An arginine on a helix of the target, a bacterial MEKHLA domain-containing protein, stood out at the binding site by engaging both an acidic side chain and the backbone of a 63-residue minibinder. All structures and binding outcomes described here were computational predictions, and none came from an assay.

Target sequence: MDNWKESRVQAELIFASYAKLLGKPLLELTSTDDLLEKMYFADFAILSHGTQDDPIFNFANQFALDKFELTWLDMRNLPSRYSAEAPSREERKALLDRVTQYGFIDDYQGVRISSTGKRFLIKQAVVWNLVDEEGVYRGQAAAFSQCEDL

Starting binder sequence: SEEERELRREMREDFKRFRETLEELNELAASSSDEEFHMEVQRILIRMQYEIFDKYDLPGPFI

Predicted structure:
Amino acid sequence: MDNWKESRVQAELIFASYAKLLGKPLLELTSTDDLLEKMYFADFAILSHGTQDDPIFNFANQFALDKFELTWLDMRNLPSRYSAEAPSREERKALLDRVTQYGFIDDYQGVRISSTGKRFLIKQAVVWNLVDEEGVYRGQAAAFSQCEDL
Amino acid sequence: SEEERELRREMREDFKRFRETLEELNELAASSSDEEFHMEVQRILIRMQYEIFDKYDLPGPFI
């Protein structure tokens, strides 16, 4: 049985944290829209991970699953670092300074790796911190639409 | 090799210290409504975690 209740809680956290930190909604909603459904079928990737030692993804929408060539079941069991190439130390330091100062980065660029080994460059990605209503740090989320196959 | 095993042990110890700090700071954050304090907790935890990623040349999840 899929745990849609956990996915809905995570989607709400992702959406609320984005709005708080970036000052605008992650996507537009009407009064009849269901948030989880809108995020899952958005025409851009939405991902998040938790605070485990070796973080594992705990949300990925259909766009992201397609791009990484994974099912959700596979993705939730894979450490997230296997899907990325490390930046230089200088580049990471600059990114870290920004995300700790502002809570987000809105022009991130980096190389990702699909489950079949395909490398692709994401551009203009947004990375933001997830903090719940009690102030507990829950991890980070990312969103991107611009990809370039490598 | 013995060097690889020692490196993994050091990494596990570093992440254990991060996990302990994360649990303590998140408990303090949950007992406070101060948004500046919540932001400071985030800063500390994120810096600690990424210092480990840098030390061991690991890619972070998104950074």

That arginine was target R92, and its partners were binder D54 and L58. The binder's first helix touched the target loops carrying D53 and V136, its second helix lay across target Y137, T100 and L96, and its C-terminal loop reached the target's strands. Each design was compared with the parent sequence, meaning the best sequence up to that point.

According to the prediction, G60Y made the binder no better or worse at holding the target. The glycine, in the C-terminal loop, had only grazed target R81, A84 and R92, whereas tyrosine rested against R92. Binder Y50 lost its own packing on that arginine, so gains and losses may have cancelled. The replacement was not retained.

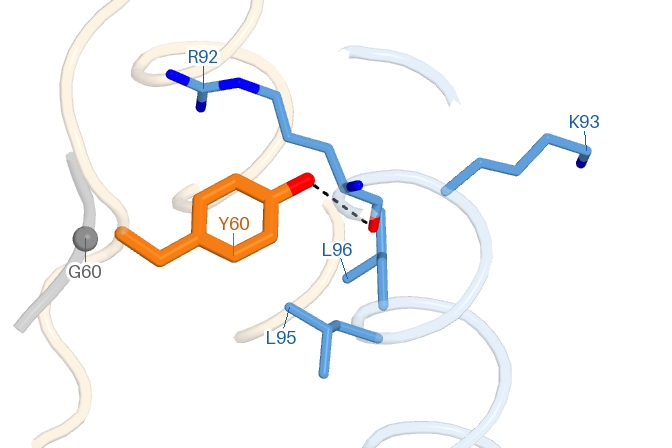
G60Y near target R92, K93, L95 and L96, with the old residue in gray, the new side chain in orange and target residues in blue. Throughout, dashed lines are the polar contacts of just the one model drawn; the discussion ignores those that don't recur across predictions.

After R43F, the predicted affinity for the target was about the same. In the second helix, arginine had packed against target T100 and hydrogen-bonded to the backbone of T100 and Q101; phenylalanine could only pack against the two. Binder R47 also lost its salt bridge to target D97. Added packing may have offset the lost polar contacts, and the parent sequence was unchanged.

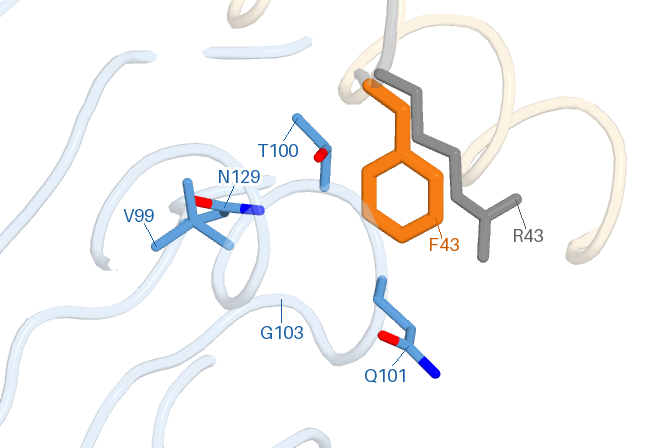
R43F beside target V99, T100 and Q101.

Engineered into the parent sequence, Q42Y greatly loosened predicted binding and was discarded. This second-helix glutamine had hydrogen-bonded to target N129 while lying against V131 and Y137. The tyrosine design could not be placed reliably on the target, perhaps because a rigid ring did not fit a space suited to a slender amide.

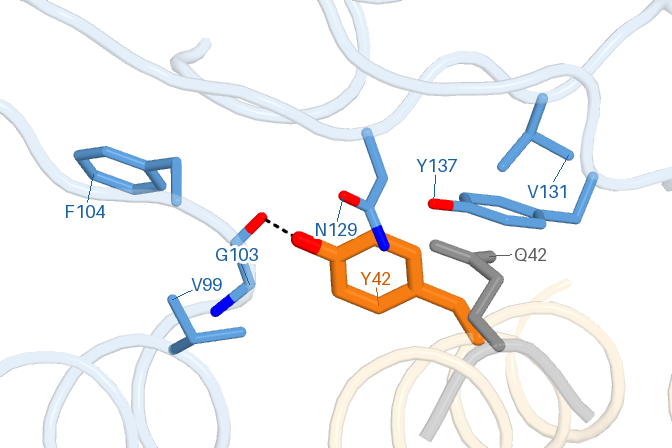
Q42Y among target V99, N129, V131 and Y137.

By the prediction, N26Y+H38R+Q49L made the binder far worse at holding the target. In the first helix, N26 had touched target V136 and hydrogen-bonded to the Y137 backbone. In the second, H38 had rested on target G135, and Q49 had only brushed target Q52, P55 and Y137. No dependable bound arrangement emerged, and the loss could not be assigned to any one replacement. None was kept.

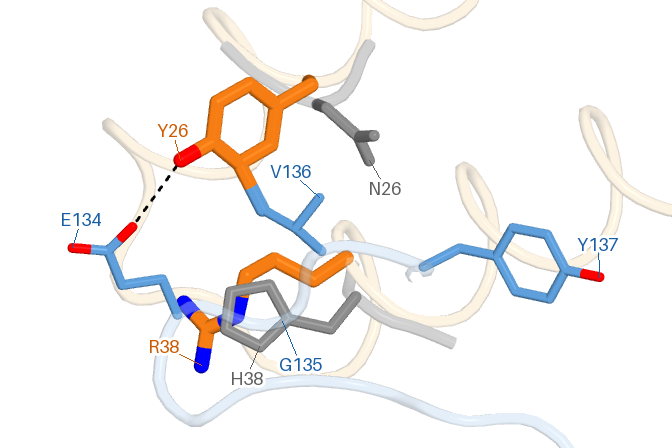
N26Y and H38R beside target E134, G135, V136 and Y137.

After A30T, the computed affinity was higher, and this design became the parent sequence. Alanine and threonine alike made only glancing contact with target E134 and V136 from the first helix. Binder R19 gained packing against its salt-bridge partner, target D53, but the contacts at position 30 did not explain the improvement.

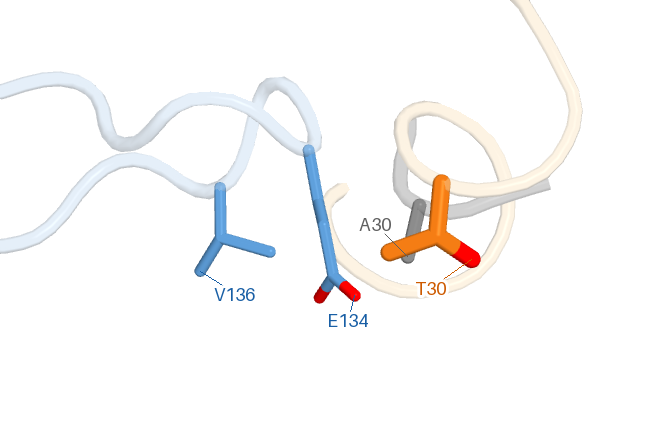
A30T near target E134 and V136.

Introduced into this parent sequence, F62M sharply weakened modelled binding and was not retained. From the C-terminal loop, phenylalanine had packed into a largely nonpolar pocket formed by target L47, S48, H49, F57, V127, Q140, A141 and A142, while its backbone hydrogen-bonded to target Y108 and R112. The methionine design gave no credible complex. Exchanging a rigid ring for a flexible chain may have left the loop poorly anchored in this particular sequence background.

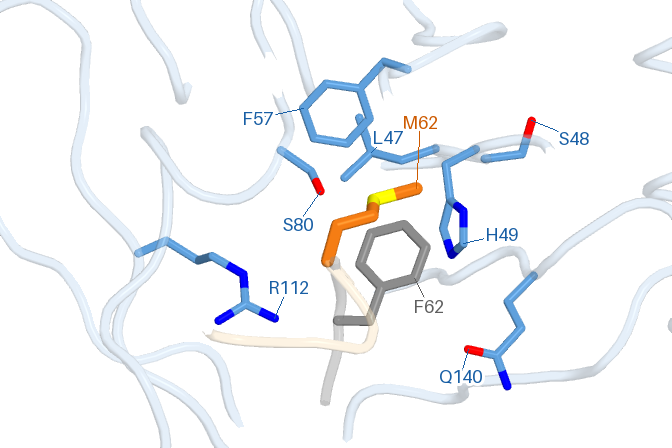
F62M among target L47, S48, H49, F57, R112 and Q140.

According to the prediction, T30A+G60Y+F62M made the binder better at holding the target, and all three replacements were carried forward. The restored A30 remained at the fringe of the interface, and Y60 lay against target R92. M62 reproduced the pocket contacts of phenylalanine except that with target F57, and kept the backbone hydrogen bond to target R112 but not to Y108. Elsewhere, binder F53 gained packing on target R81, binder D57 a salt bridge to target R92, and binder P61 a backbone hydrogen bond to target S80.

Individually, G60Y had been neutral, F62M had been very unfavorable alongside T30, and T30A undid an improvement. The effects therefore appeared to depend on one another. Y60 may have steadied the loop in a shape that suited methionine, but no single replacement could be credited.

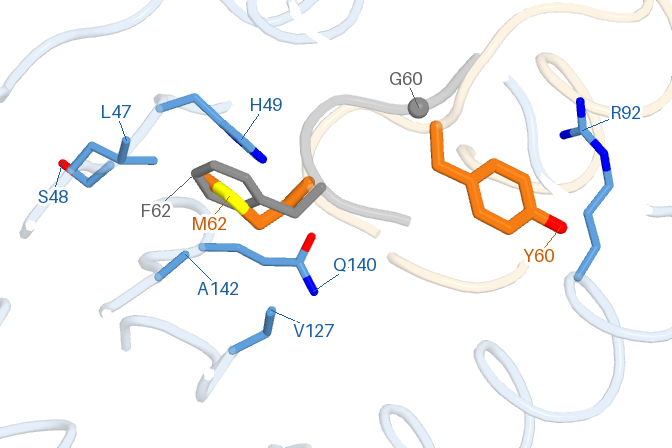
F62M and G60Y with target L47, H49, R92, V127 and Q140.

After F53Y, the expected affinity was far lower, and the replacement was rejected. Phenylalanine, late in the second helix, had leaned on target R81; tyrosine instead hydrogen-bonded to the backbone of target D53. Binder Q49 lost its hydrogen bond to the target Q52 backbone, and binder R47 lost its polar links to target D97 and T100. Accommodating the hydroxyl may have disturbed how the helix sat.

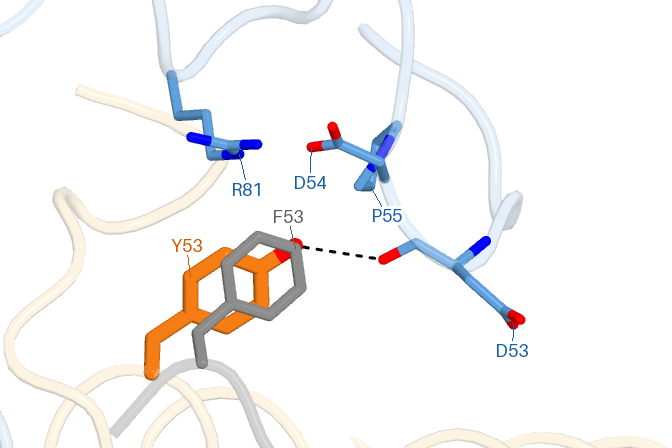
F53Y beside target D53, D54, P55 and R81.

Built into the parent sequence, Q49H tightened predicted binding and was carried forward. Glutamine at this second-helix position had hydrogen-bonded to the backbone of target Q52. Histidine kept that bond, added one to the target D53 backbone and packed against target P55. Its compact ring, offering both polar nitrogens and a flat face, probably suited a loop that presented exposed backbone next to a proline.

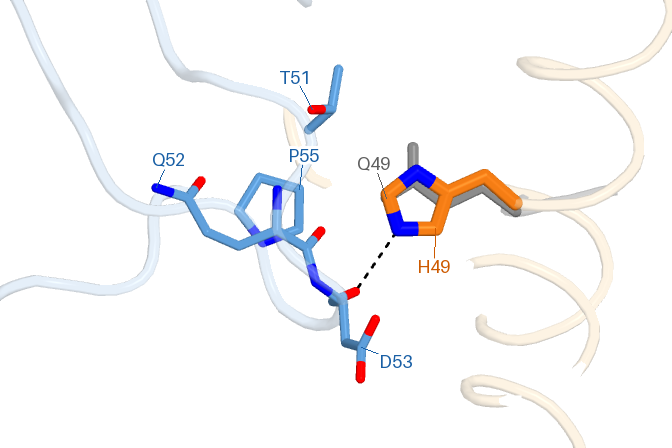
Q49H beside target T51, Q52, D53 and P55.

With binder H49 in place, F53Y was predicted to make the binder far worse at holding the target. Phenylalanine had contacted target P55 and R81. Tyrosine kept the R81 contact and hydrogen-bonded to target D54 and the D53 backbone, but no longer packed on P55. As before, binder position 49 lost its bond to target Q52, suggesting that the hydroxyl gained partners at the expense of a better local fit. F53 stayed.

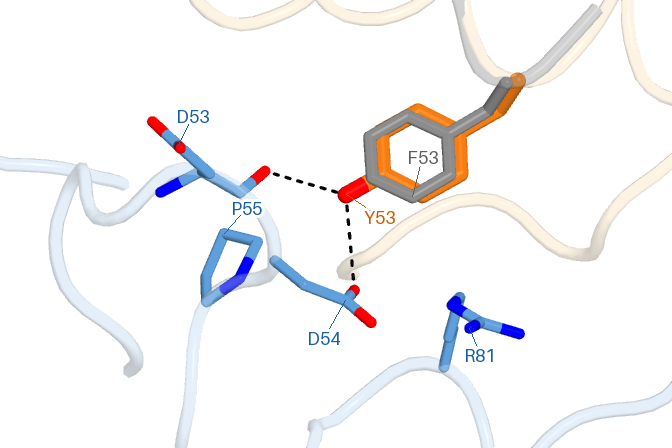
F53Y in the Q49H background, with target D53, D54, P55 and R81.

After Y50S, the modelled affinity was lower, and tyrosine was kept. From the second helix it had packed against target L96 and Q140 and hydrogen-bonded to Q140, whereas serine touched only L96. Binder Y60 also lost contact with target R92, and binder P61 with target S80. Serine offered a hydroxyl but apparently lacked the reach and surface of the ring.

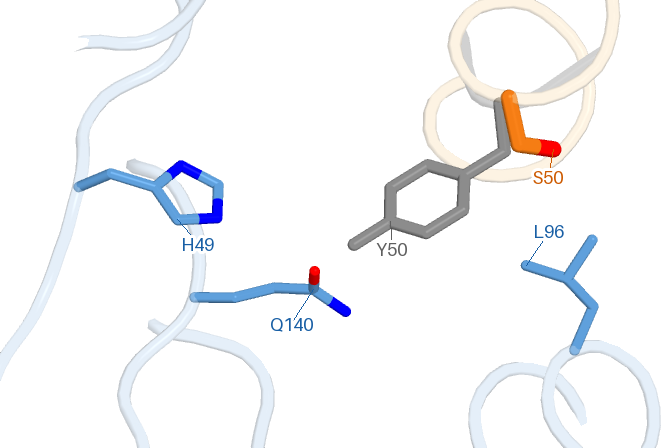
Y50S near target H49, L96 and Q140.

Engineered into the parent sequence, E51D+F53Y+D54E greatly loosened computed binding, and the design was dropped. Of these second-helix residues, E51 had no consistent partner, F53 had rested on target P55 and R81, and D54 had formed a salt bridge with target R92. The new complex was too uncertain for its contacts to be read. F53Y was the likeliest cause given its behavior alone, although the acidic replacements could have contributed.

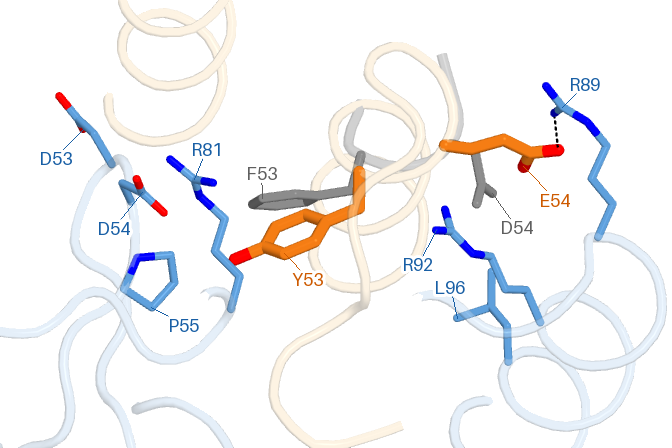
F53Y and D54E with target D53, P55, R81, R89 and R92.

According to the prediction, D54E alone left the binder about as good at holding the target as before. The longer glutamate preserved the salt bridge to target R92 and also reached target R89, adding packing and another salt bridge. Exposed ion pairs often yield little net energy, which may be why either acid served. The parent sequence kept aspartate.

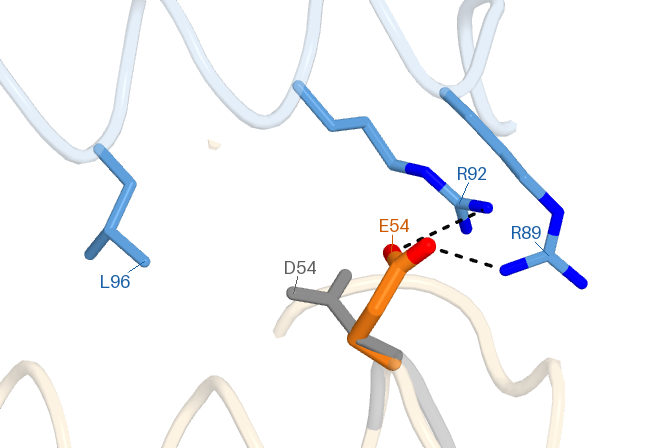
D54E near target R89, R92 and L96.

After N26H, the predicted affinity was lower, and the replacement was set aside. Like asparagine, histidine touched target V136 from the first helix and hydrogen-bonded to the target Y137 backbone. Binder L58 lost its packing on target R81, but the local contacts did not account for the decline.

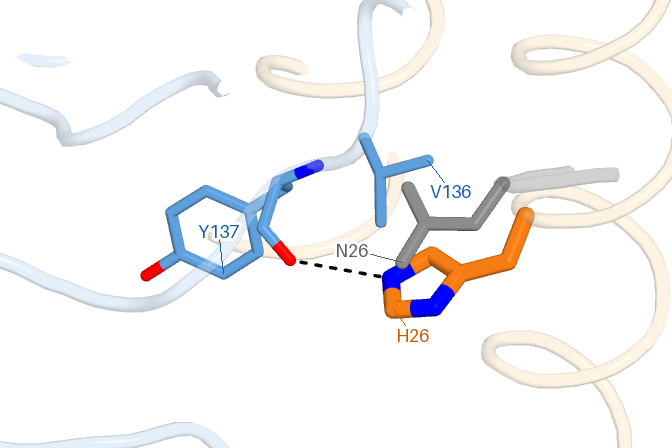
N26H beside target V136 and Y137.

Placed in the parent sequence, Y60W weakened modelled binding and was not adopted. Tyrosine had lain against target R92, while tryptophan spread across target P87, R92 and L96. However, binder L58 lost its packing on target R81 and its backbone hydrogen bond to R92, and binder P59 lost contact with target A86. The larger ring seemed to gain surface by displacing its neighbors in the loop.

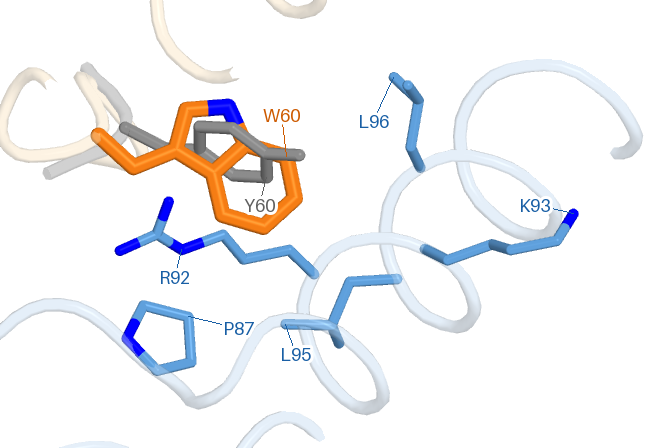
Y60W among target P87, R92, L95 and L96.

By the prediction, F53I made the binder much worse at holding the target, so phenylalanine remained. Its ring had spanned target P55 and R81, and with isoleucine no convincing binding mode was found. Together with the tyrosine designs, this suggested that the position needed a flat aromatic face without a polar tip, and that hydrophobicity alone was insufficient.

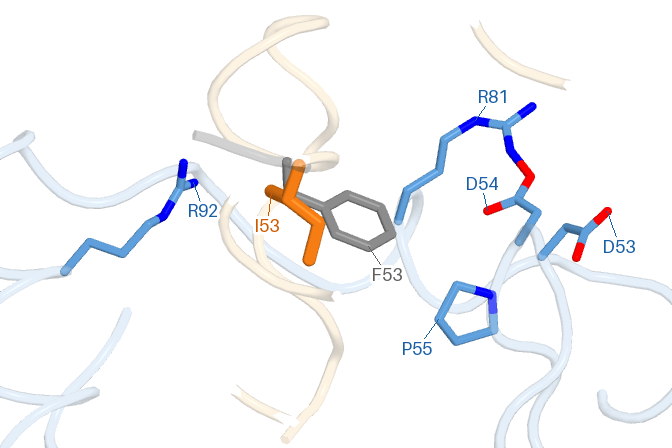
F53I near target D53, D54, P55 and R81.

After N26V, the computed affinity was far lower, and asparagine was retained. Valine still touched target V136, but its nonpolar side chain could not hydrogen-bond to the target Y137 backbone. That loss probably mattered, as may valine's modest helix propensity. Since histidine had kept the bond and still fallen short, side-chain size or geometry seemed to count as well.

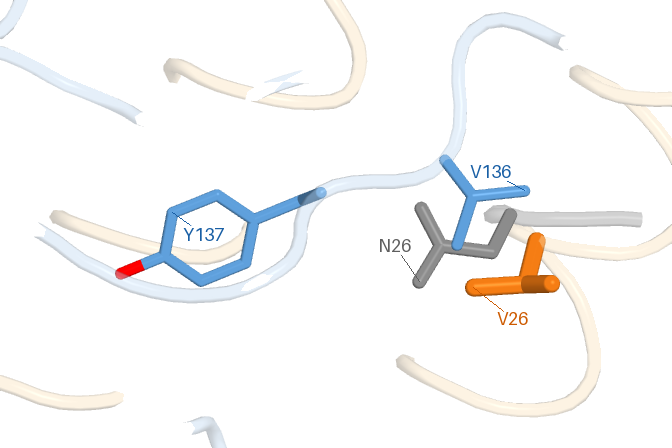
N26V beside target V136 and Y137.

The best design overall carried Q49H+G60Y+F62M relative to the starting binder. It was predicted to bind far better than the start, and its interface was modelled with confidence.

Final binder sequence: SEEERELRREMREDFKRFRETLEELNELAASSSDEEFHMEVQRILIRMHYEIFDKYDLPYPMI

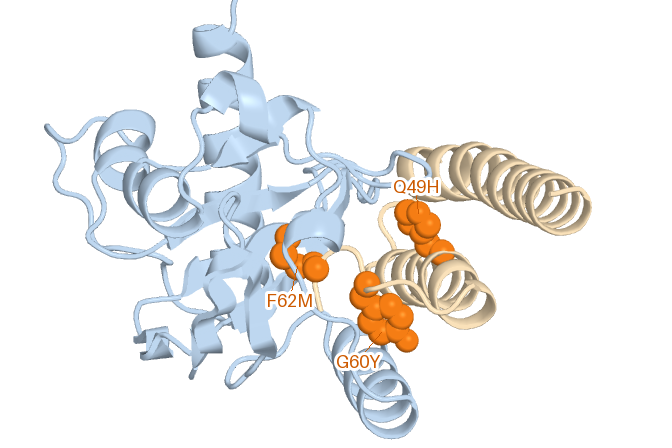
The whole final complex, with the target in pale blue, the binder in pale orange and the side chains from Q49H+G60Y+F62M as orange spheres.

For this target, the predictions favored a second helix with closely fitted side chains: a slender amide at position 42 for target N129, histidine at 49 for the backbone of target Q52 and D53, tyrosine at 50 for target L96 and Q140, phenylalanine at 53 for target P55 and R81, and either acid at 54 for target R92. In the first helix, they favored asparagine at 26, bonded to the target Y137 backbone. The C-terminal loop did best with a hydrophobic residue at 62 in the pocket on the target's strands, although methionine succeeded there only in the company of binder Y60 and A30.

The predictions disfavored tyrosine at 42, serine at 50, tyrosine or isoleucine at 53, tryptophan at 60, and histidine or valine at 26. More generally, they gave little reward for extra hydrogen bonds or packing that came at the cost of a neighboring residue's contacts.